The site on this target, a dinitrogenase iron-molybdenum cofactor biosynthesis domain-containing protein, poses a mixed chemical problem. A helix presents aromatic and aliphatic side chains beside a positively charged lysine, while the neighbouring loop runs from proline and phenylalanine into glycines that offer little but backbone. A binder has to cover the greasy surface while accommodating the polar groups around it.

The target sequence is: MRMAIASEGKDSNSDISSAAARAPYFLIYEDKKLVETMKNPFAIGGGGAGWSVAHIMAKNKVDLFIAGKLGENLESALNGKNIAFREENGKKVSDILEEL

The starting binder, a nanobody, is: EVKLVESGGGLVQPGGSLRLSCAASGSISSFEFMGWYRQTPGKQRDLVADIWDDGEANYGDSVKGRFTISRDNTKNTVYLQMNSLKPEDTAVYYCYGVDRGYNKYWGQGTQVTVSS

All structures here are computed models, and every binding outcome is a prediction drawn from them. Numbering is sequential along each chain and follows no antibody scheme. Mutations are always in the binder, and each step is compared with the parent, the best design so far.

## Step 1: Asp54, Asn58 and Tyr102

Asp54 hydrogen-bonds to target His55, Asn58 touches target Trp51, and Tyr102 covers target Met38, Pro41 and Ile56. With Asp54 to Thr, Asn58 to Thr and Tyr102 to His, does predicted binding match, exceed or fall short of the parent's?

It falls short. No reliable complex emerges, and the blame cannot be divided.

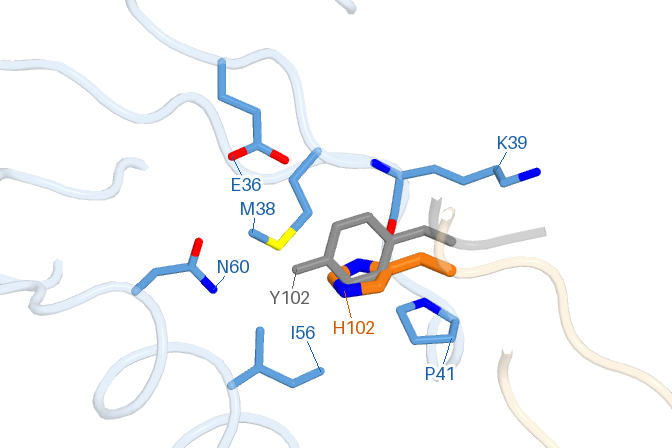
Tyr102 to His near target Met38, Pro41 and Ile56, with the old side chain gray, the new one orange and target residues blue. These views use one predicted model apiece and draw its polar contacts as dashes; the description keeps to bonds found in a majority of the models.

## Step 2: Glu32 and Asn58

Glu32 in CDR1 forms a salt bridge with target Lys59, and Asn58 in CDR2 meets target Trp51. Are Glu32 to Tyr and Asn58 to Ser a good idea or a bad one?

Neither, really, as predicted binding holds steady. Tyr32 lies against Lys59 and Ser58 still reaches Trp51. Binder Asp54 now pairs with the lysine, perhaps compensating for the lost bridge. The parent stays.

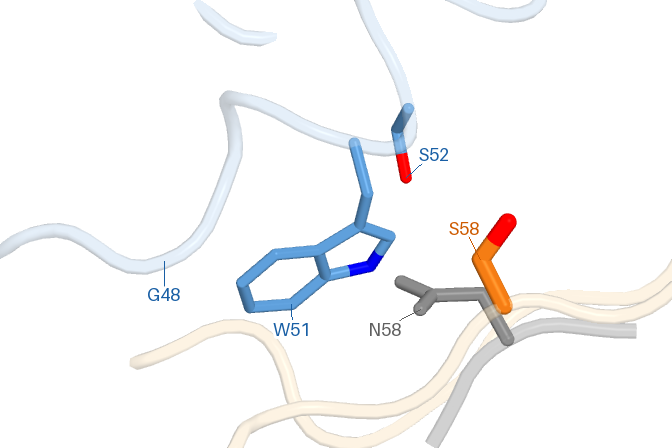
Asn58 to Ser beside target Gly48, Trp51 and Ser52.

## Step 3: Tyr102

In CDR3, Tyr102 rests on target Met38, Pro41 and Ile56. How would you describe the impact of Tyr102 to Pro?

Negligible, the prediction suggests, so it is not adopted. Proline makes no lasting contact and the Glu32 salt bridge goes, but binder Asp46 and Leu47 gain hydrogen bonds to the backbone of target Gly47. These may offset the losses.

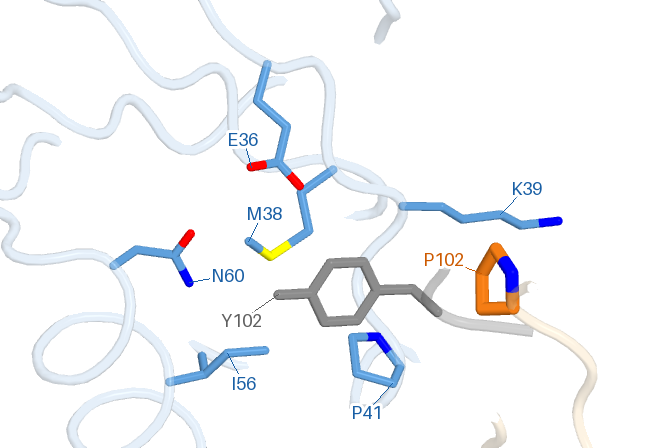
Tyr102 to Pro near target Met38, Pro41 and Ile56.

## Step 4: Trp52, Glu56 and Ala57

In CDR2, Trp52 sits among target Phe42, Trp51, Ser52, His55, Ile56 and Lys59. Glu56 touches His55, and Ala57 grazes Trp51. Would Trp52 to Lys, Glu56 to Ser and Ala57 to Met leave the nanobody binding any differently?

Yes, more weakly, by prediction, with no convincing placement. Trading a broad ring for a positive charge near target Lys59 is a plausible cause, though not an isolated one.

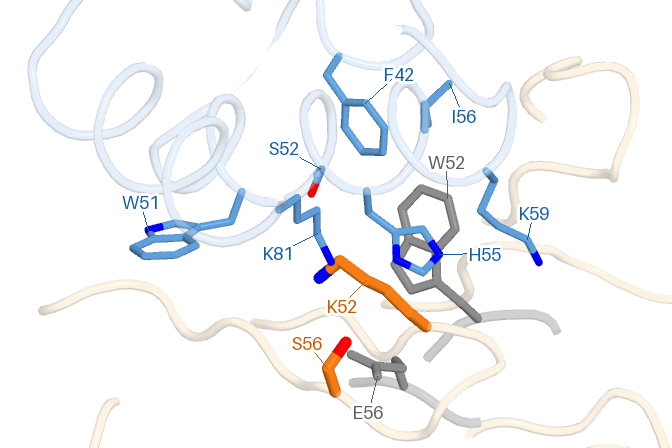
Trp52 to Lys and Glu56 to Ser amid target Phe42, Trp51, His55 and Lys59.

## Step 5: Asp50, Glu56 and Tyr96

Asp50 hydrogen-bonds to target Ser52, Glu56 meets target His55, and Tyr96 contacts target Ile44 and the Pro41 backbone. How would Asp50 to Phe, Glu56 to Asp and Tyr96 to Arg change the interaction?

They are expected to weaken it, and the modelled arrangement is uncertain. Phenylalanine cannot keep the serine bond and arginine brings charge to a greasy loop, but any of the three could be responsible.

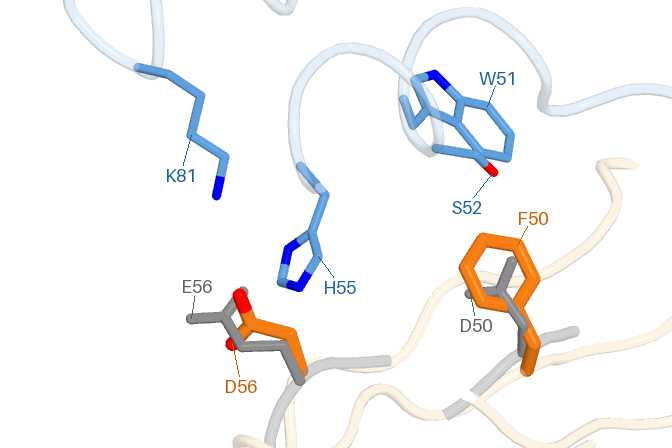
Glu56 to Asp and Asp50 to Phe near target Trp51, Ser52 and His55.

## Step 6: Glu32

Glu32 pairs with target Lys59. Does Glu32 to Leu weaken or strengthen the association?

It strengthens it in the model, and this variant becomes the parent. Leu32 nestles against target Ile56 and Lys59, while binder Asp54 takes up a salt bridge with the lysine. Lysine has a hydrocarbon stem and a charged tip, and this arrangement probably satisfies both.

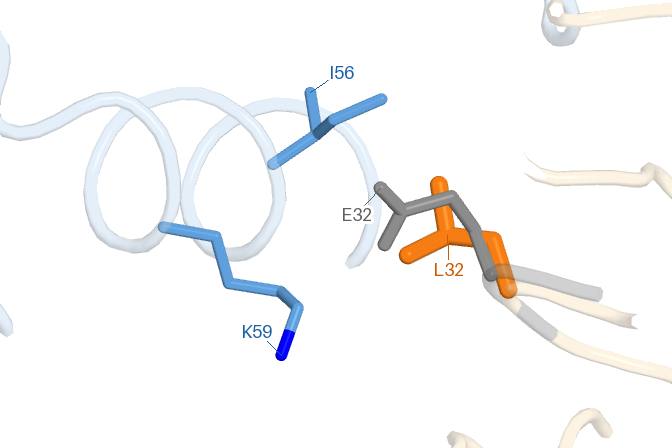
Glu32 to Leu beside target Ile56 and Lys59.

## Step 7: Asp54 and Glu56

Asp54 now engages target His55 and Lys59, and Glu56 lies on target Trp51 and His55. Do Asp54 to Asn and Glu56 to Asp retain, exceed or fall short of the parent's binding?

Predicted binding falls far short, with no dependable pose. The mutations look conservative, yet one removes a charge beside the lysine and the other shortens a side chain's reach.

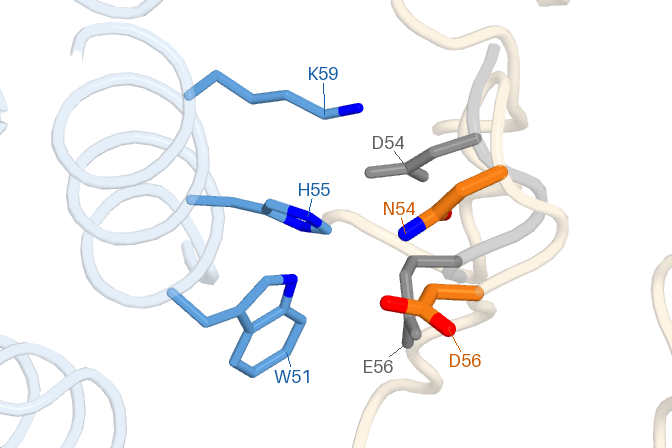
Glu56 to Asp and Asp54 to Asn near target Trp51, His55 and Lys59.

## Step 8: Leu32 and Asp50

Leu32 touches target Ile56 and Lys59, and Asp50 bonds to target Ser52. Good idea or bad: Leu32 to Trp with Asp50 to Leu?

Bad, as predicted binding drops. Trp32 keeps only Lys59, and Leu50 merely brushes target Phe42 and Ser52. The lost hydrogen bond, a poorer fit at position 32 or both could explain it.

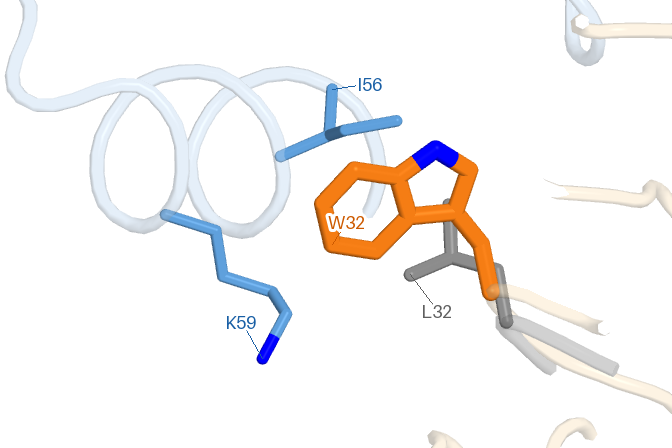
Leu32 to Trp beside target Ile56 and Lys59.

## Step 9: Glu56

Glu56 lies across target Trp51 and His55. What is the impact of Glu56 to Asn alone?

Negative, according to the prediction, and the binder finds no trustworthy position. Asparagine is shorter and neutral, so glutamate's reach, charge or both seem to matter.

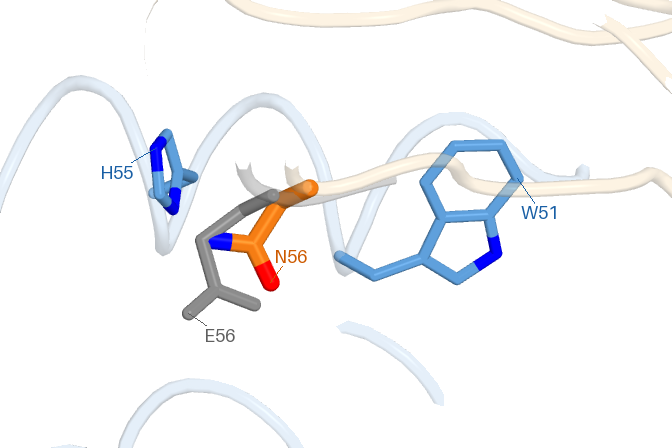
Glu56 to Asn beside target Trp51 and His55.

## Step 10: Tyr102

Tyr102 still covers target Met38, Pro41 and Ile56. Would Tyr102 to Ile make the nanobody bind any differently?

No, essentially no differently in the model, so the parent stays. Ile102 keeps only Pro41, while binder Leu47 gains target Phe42 and a backbone bond to Gly47. As with proline, the ring appears replaceable.

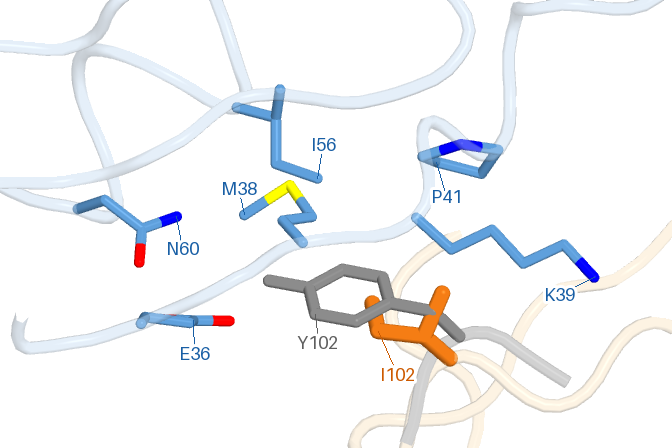
Tyr102 to Ile near target Met38, Pro41 and Ile56.

## Step 11: Asp53 and Tyr102

Asp53 in CDR2 forms a salt bridge with target Lys59, and Tyr102 sits over target Met38, Pro41 and Ile56. How would Asp53 to Glu and Tyr102 to Phe alter the interaction?

They are predicted to weaken it greatly, leaving no credible complex. Since position 102 tolerates larger changes, suspicion falls on the longer acid at 53, though it is not tested alone.

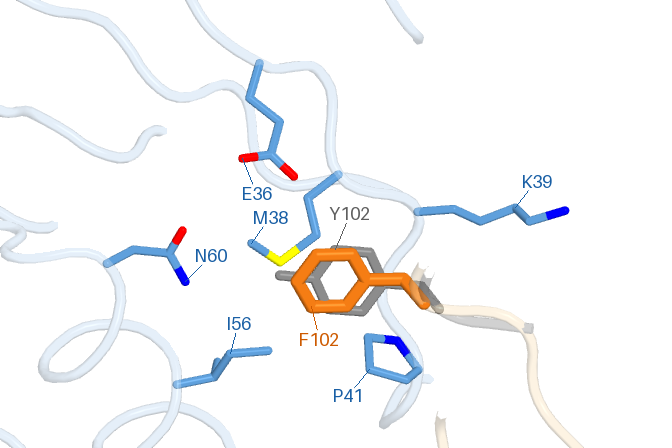
Tyr102 to Phe near target Met38, Pro41 and Ile56.

## Step 12: Phe33 and Asn58

Phe33 in CDR1 contacts target Pro41 and Phe42, while Asn58 touches target Trp51 and hydrogen-bonds to Ser52. Do Phe33 to Ala and Asn58 to Phe weaken or strengthen the association?

They strengthen the computed association, and both enter the parent. Ala33 loses touch with the target, Phe58 lies against Trp51 and His55, and binder Tyr96 reaches Phe42. Aromatic packing on the helix may help, as may room freed at position 33, but the effects cannot be separated.

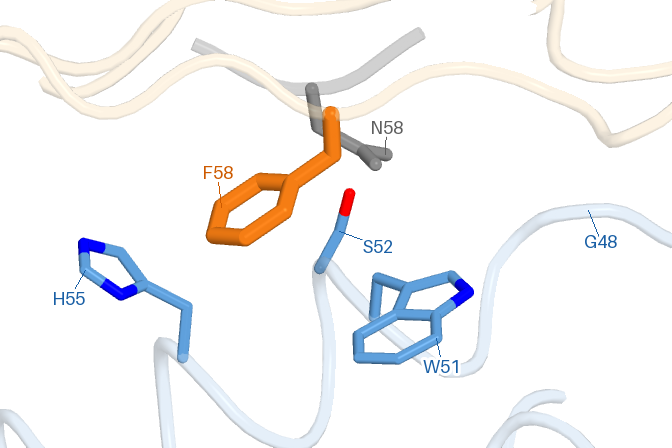
Asn58 to Phe beside target Trp51, Ser52 and His55.

## Step 13: Trp52

Trp52 spans target Phe42, Ser52, His55, Ile56 and Lys59. Does Trp52 to Leu match, beat or trail the parent?

It trails far behind in predicted binding. Leu52 holds only His55, and new polar contacts elsewhere do not rescue it. Being hydrophobic is apparently not enough without the broad indole ring.

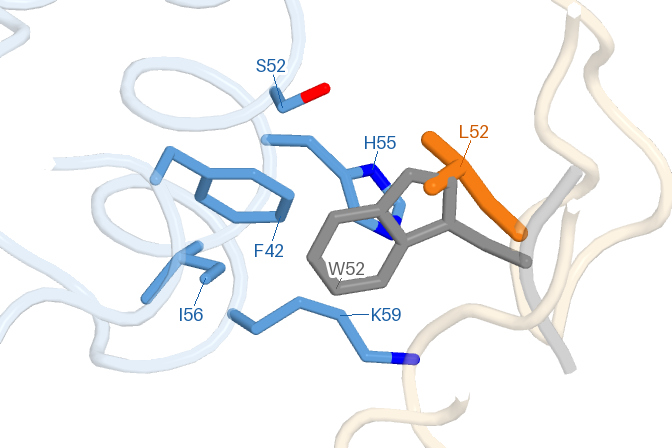
Trp52 to Leu among target Phe42, Ser52, His55, Ile56 and Lys59.

## Step 14: Trp52 and Glu56

Trp52 bridges target Phe42 and the helix, while Glu56 touches target His55. Are Trp52 to Thr and Glu56 to His good or bad for binding?

Bad, since predicted affinity falls sharply and no clear pose remains. Threonine is probably too small, and histidine removes an acid that already seems important.

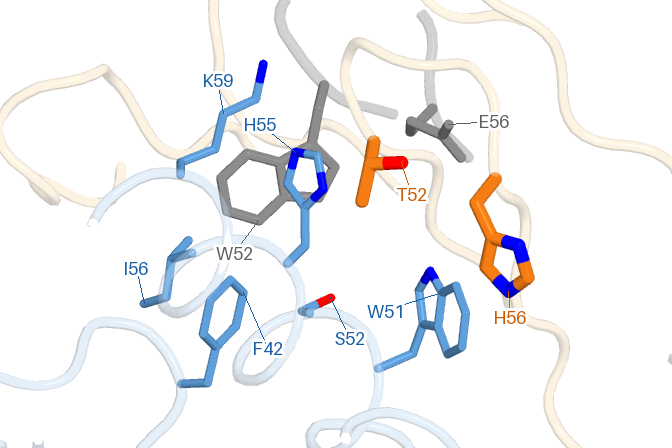
Trp52 to Thr and Glu56 to His amid target Phe42, Trp51, His55 and Lys59.

## Step 15: Lys104

Lys104 in CDR3 leans on target Ile44. How would you describe the effect of Lys104 to Met?

Negligible, by prediction, so the parent is unchanged. Met104 settles on target Pro41 and Phe42, but binder Gln44 and Asp46 lose hydrogen bonds to the backbone of target Gly46, possibly cancelling any benefit.

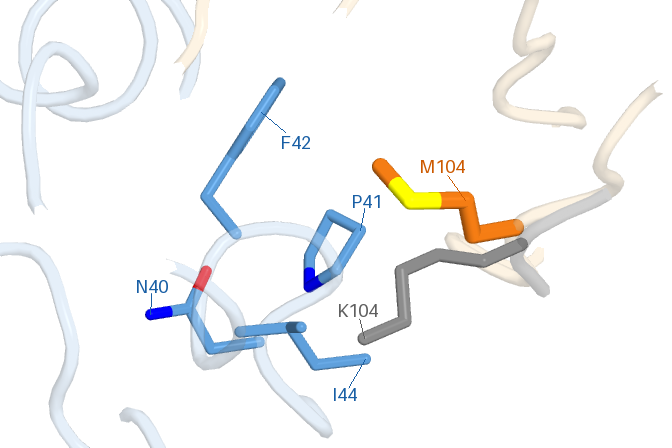
Lys104 to Met near target Pro41, Phe42 and Ile44.

## Step 16: Ala57, Arg100 and Lys104

Ala57 in CDR2 and Arg100 in CDR3 have no persistent target contact, and Lys104 touches target Ile44. Would Ala57 to Ile, Arg100 to Tyr and Lys104 to Met change how the nanobody binds?

Yes, it is predicted to bind more strongly, and all three join the parent. Met104 again meets target Pro41 and Phe42, Ile57 skims target Trp51, and Tyr100 makes no steady contact. Binder Trp52 and Glu56 regain Trp51. Because Met104 alone is neutral, the gain probably needs at least one of the others, but the contacts do not show which.

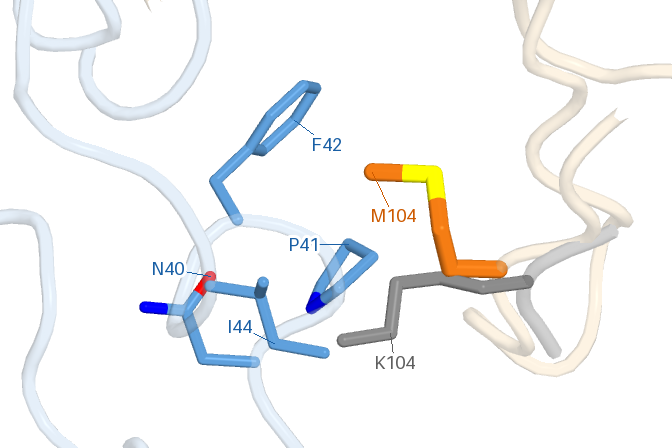
Lys104 to Met beside target Pro41, Phe42 and Ile44.

## Step 17: Asp54, Glu56 and Ile57

Asp54 engages target His55 and Lys59, Glu56 covers target Trp51 and His55, and Ile57 grazes Trp51. How would Asp54 to Ser, Glu56 to Tyr and Ile57 to Leu change the interaction?

They would weaken it greatly, the model predicts. Ser54 hardly reaches His55, Tyr56 keeps only His55, and Leu57 loses contact. Removing two acids facing the helix is a likely cause.

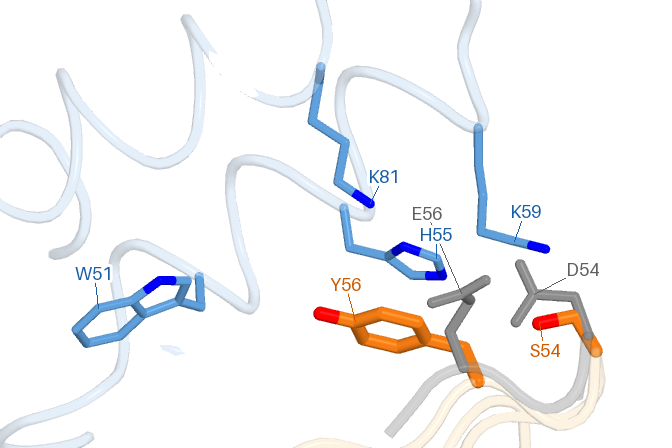
Glu56 to Tyr and Asp54 to Ser near target Trp51, His55 and Lys59.

## Step 18: Asp54

Asp54 hydrogen-bonds to target His55 and pairs with target Lys59. Does Asp54 to Met weaken or strengthen the association?

It weakens the predicted association. Met54 only brushes Lys59 and replaces neither polar bond, suggesting that the carboxylate matters here.

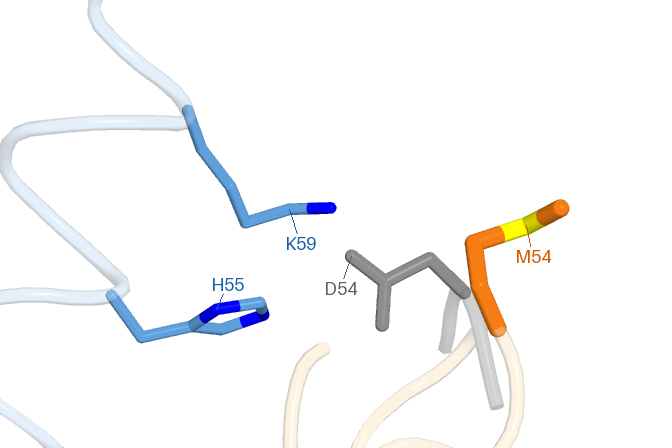
Asp54 to Met beside target His55 and Lys59.

## What this target wants

The best design comes from step 16 and carries Leu32, Ala33, Ile57, Phe58, Tyr100 and Met104. It is predicted to bind far better than the start, with moderate confidence in the modelled interface.

Its sequence is: EVKLVESGGGLVQPGGSLRLSCAASGSISSFLAMGWYRQTPGKQRDLVADIWDDGEIFYGDSVKGRFTISRDNTKNTVYLQMNSLKPEDTAVYYCYGVDYGYNMYWGQGTQVTVSS

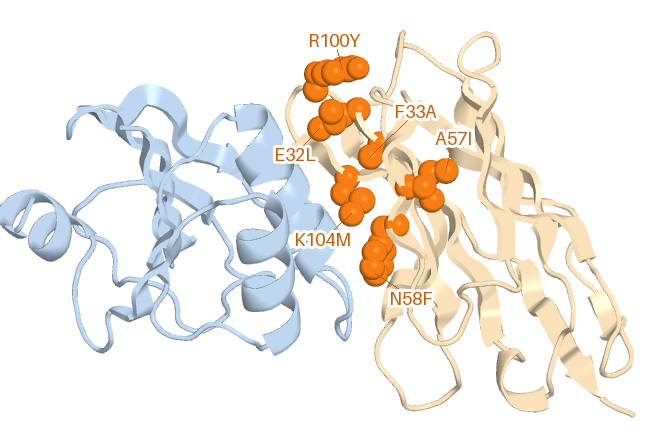
The whole final complex, with the target pale blue, the binder pale orange and side chains that differ from the start as orange spheres.

The predictions favor a large aromatic core with acids around it. Binder Trp52 spans target Phe42 and the helix, Asp54 serves target His55 and Lys59, and Glu56 lies on target Trp51 and His55. Single mutations support all three. Asp53 at target Lys59 and Asp50 at target Ser52 also look worth keeping, although that evidence comes only from combined mutations.

Around this core, the models favor leucine at binder position 32 against target Lys59 and, together with Ala33, phenylalanine at 58 against target Trp51. Binder Tyr96, Val98 and Met104 cover the target's Pro41 and Phe42 patch, while framework Arg45 and Leu47 meet its glycine loop backbone to backbone. Position 102 is comparatively forgiving. The changes to avoid, on these predictions, are shrinking Trp52 and neutralizing or resizing the CDR2 acids, however conservative the substitution looks.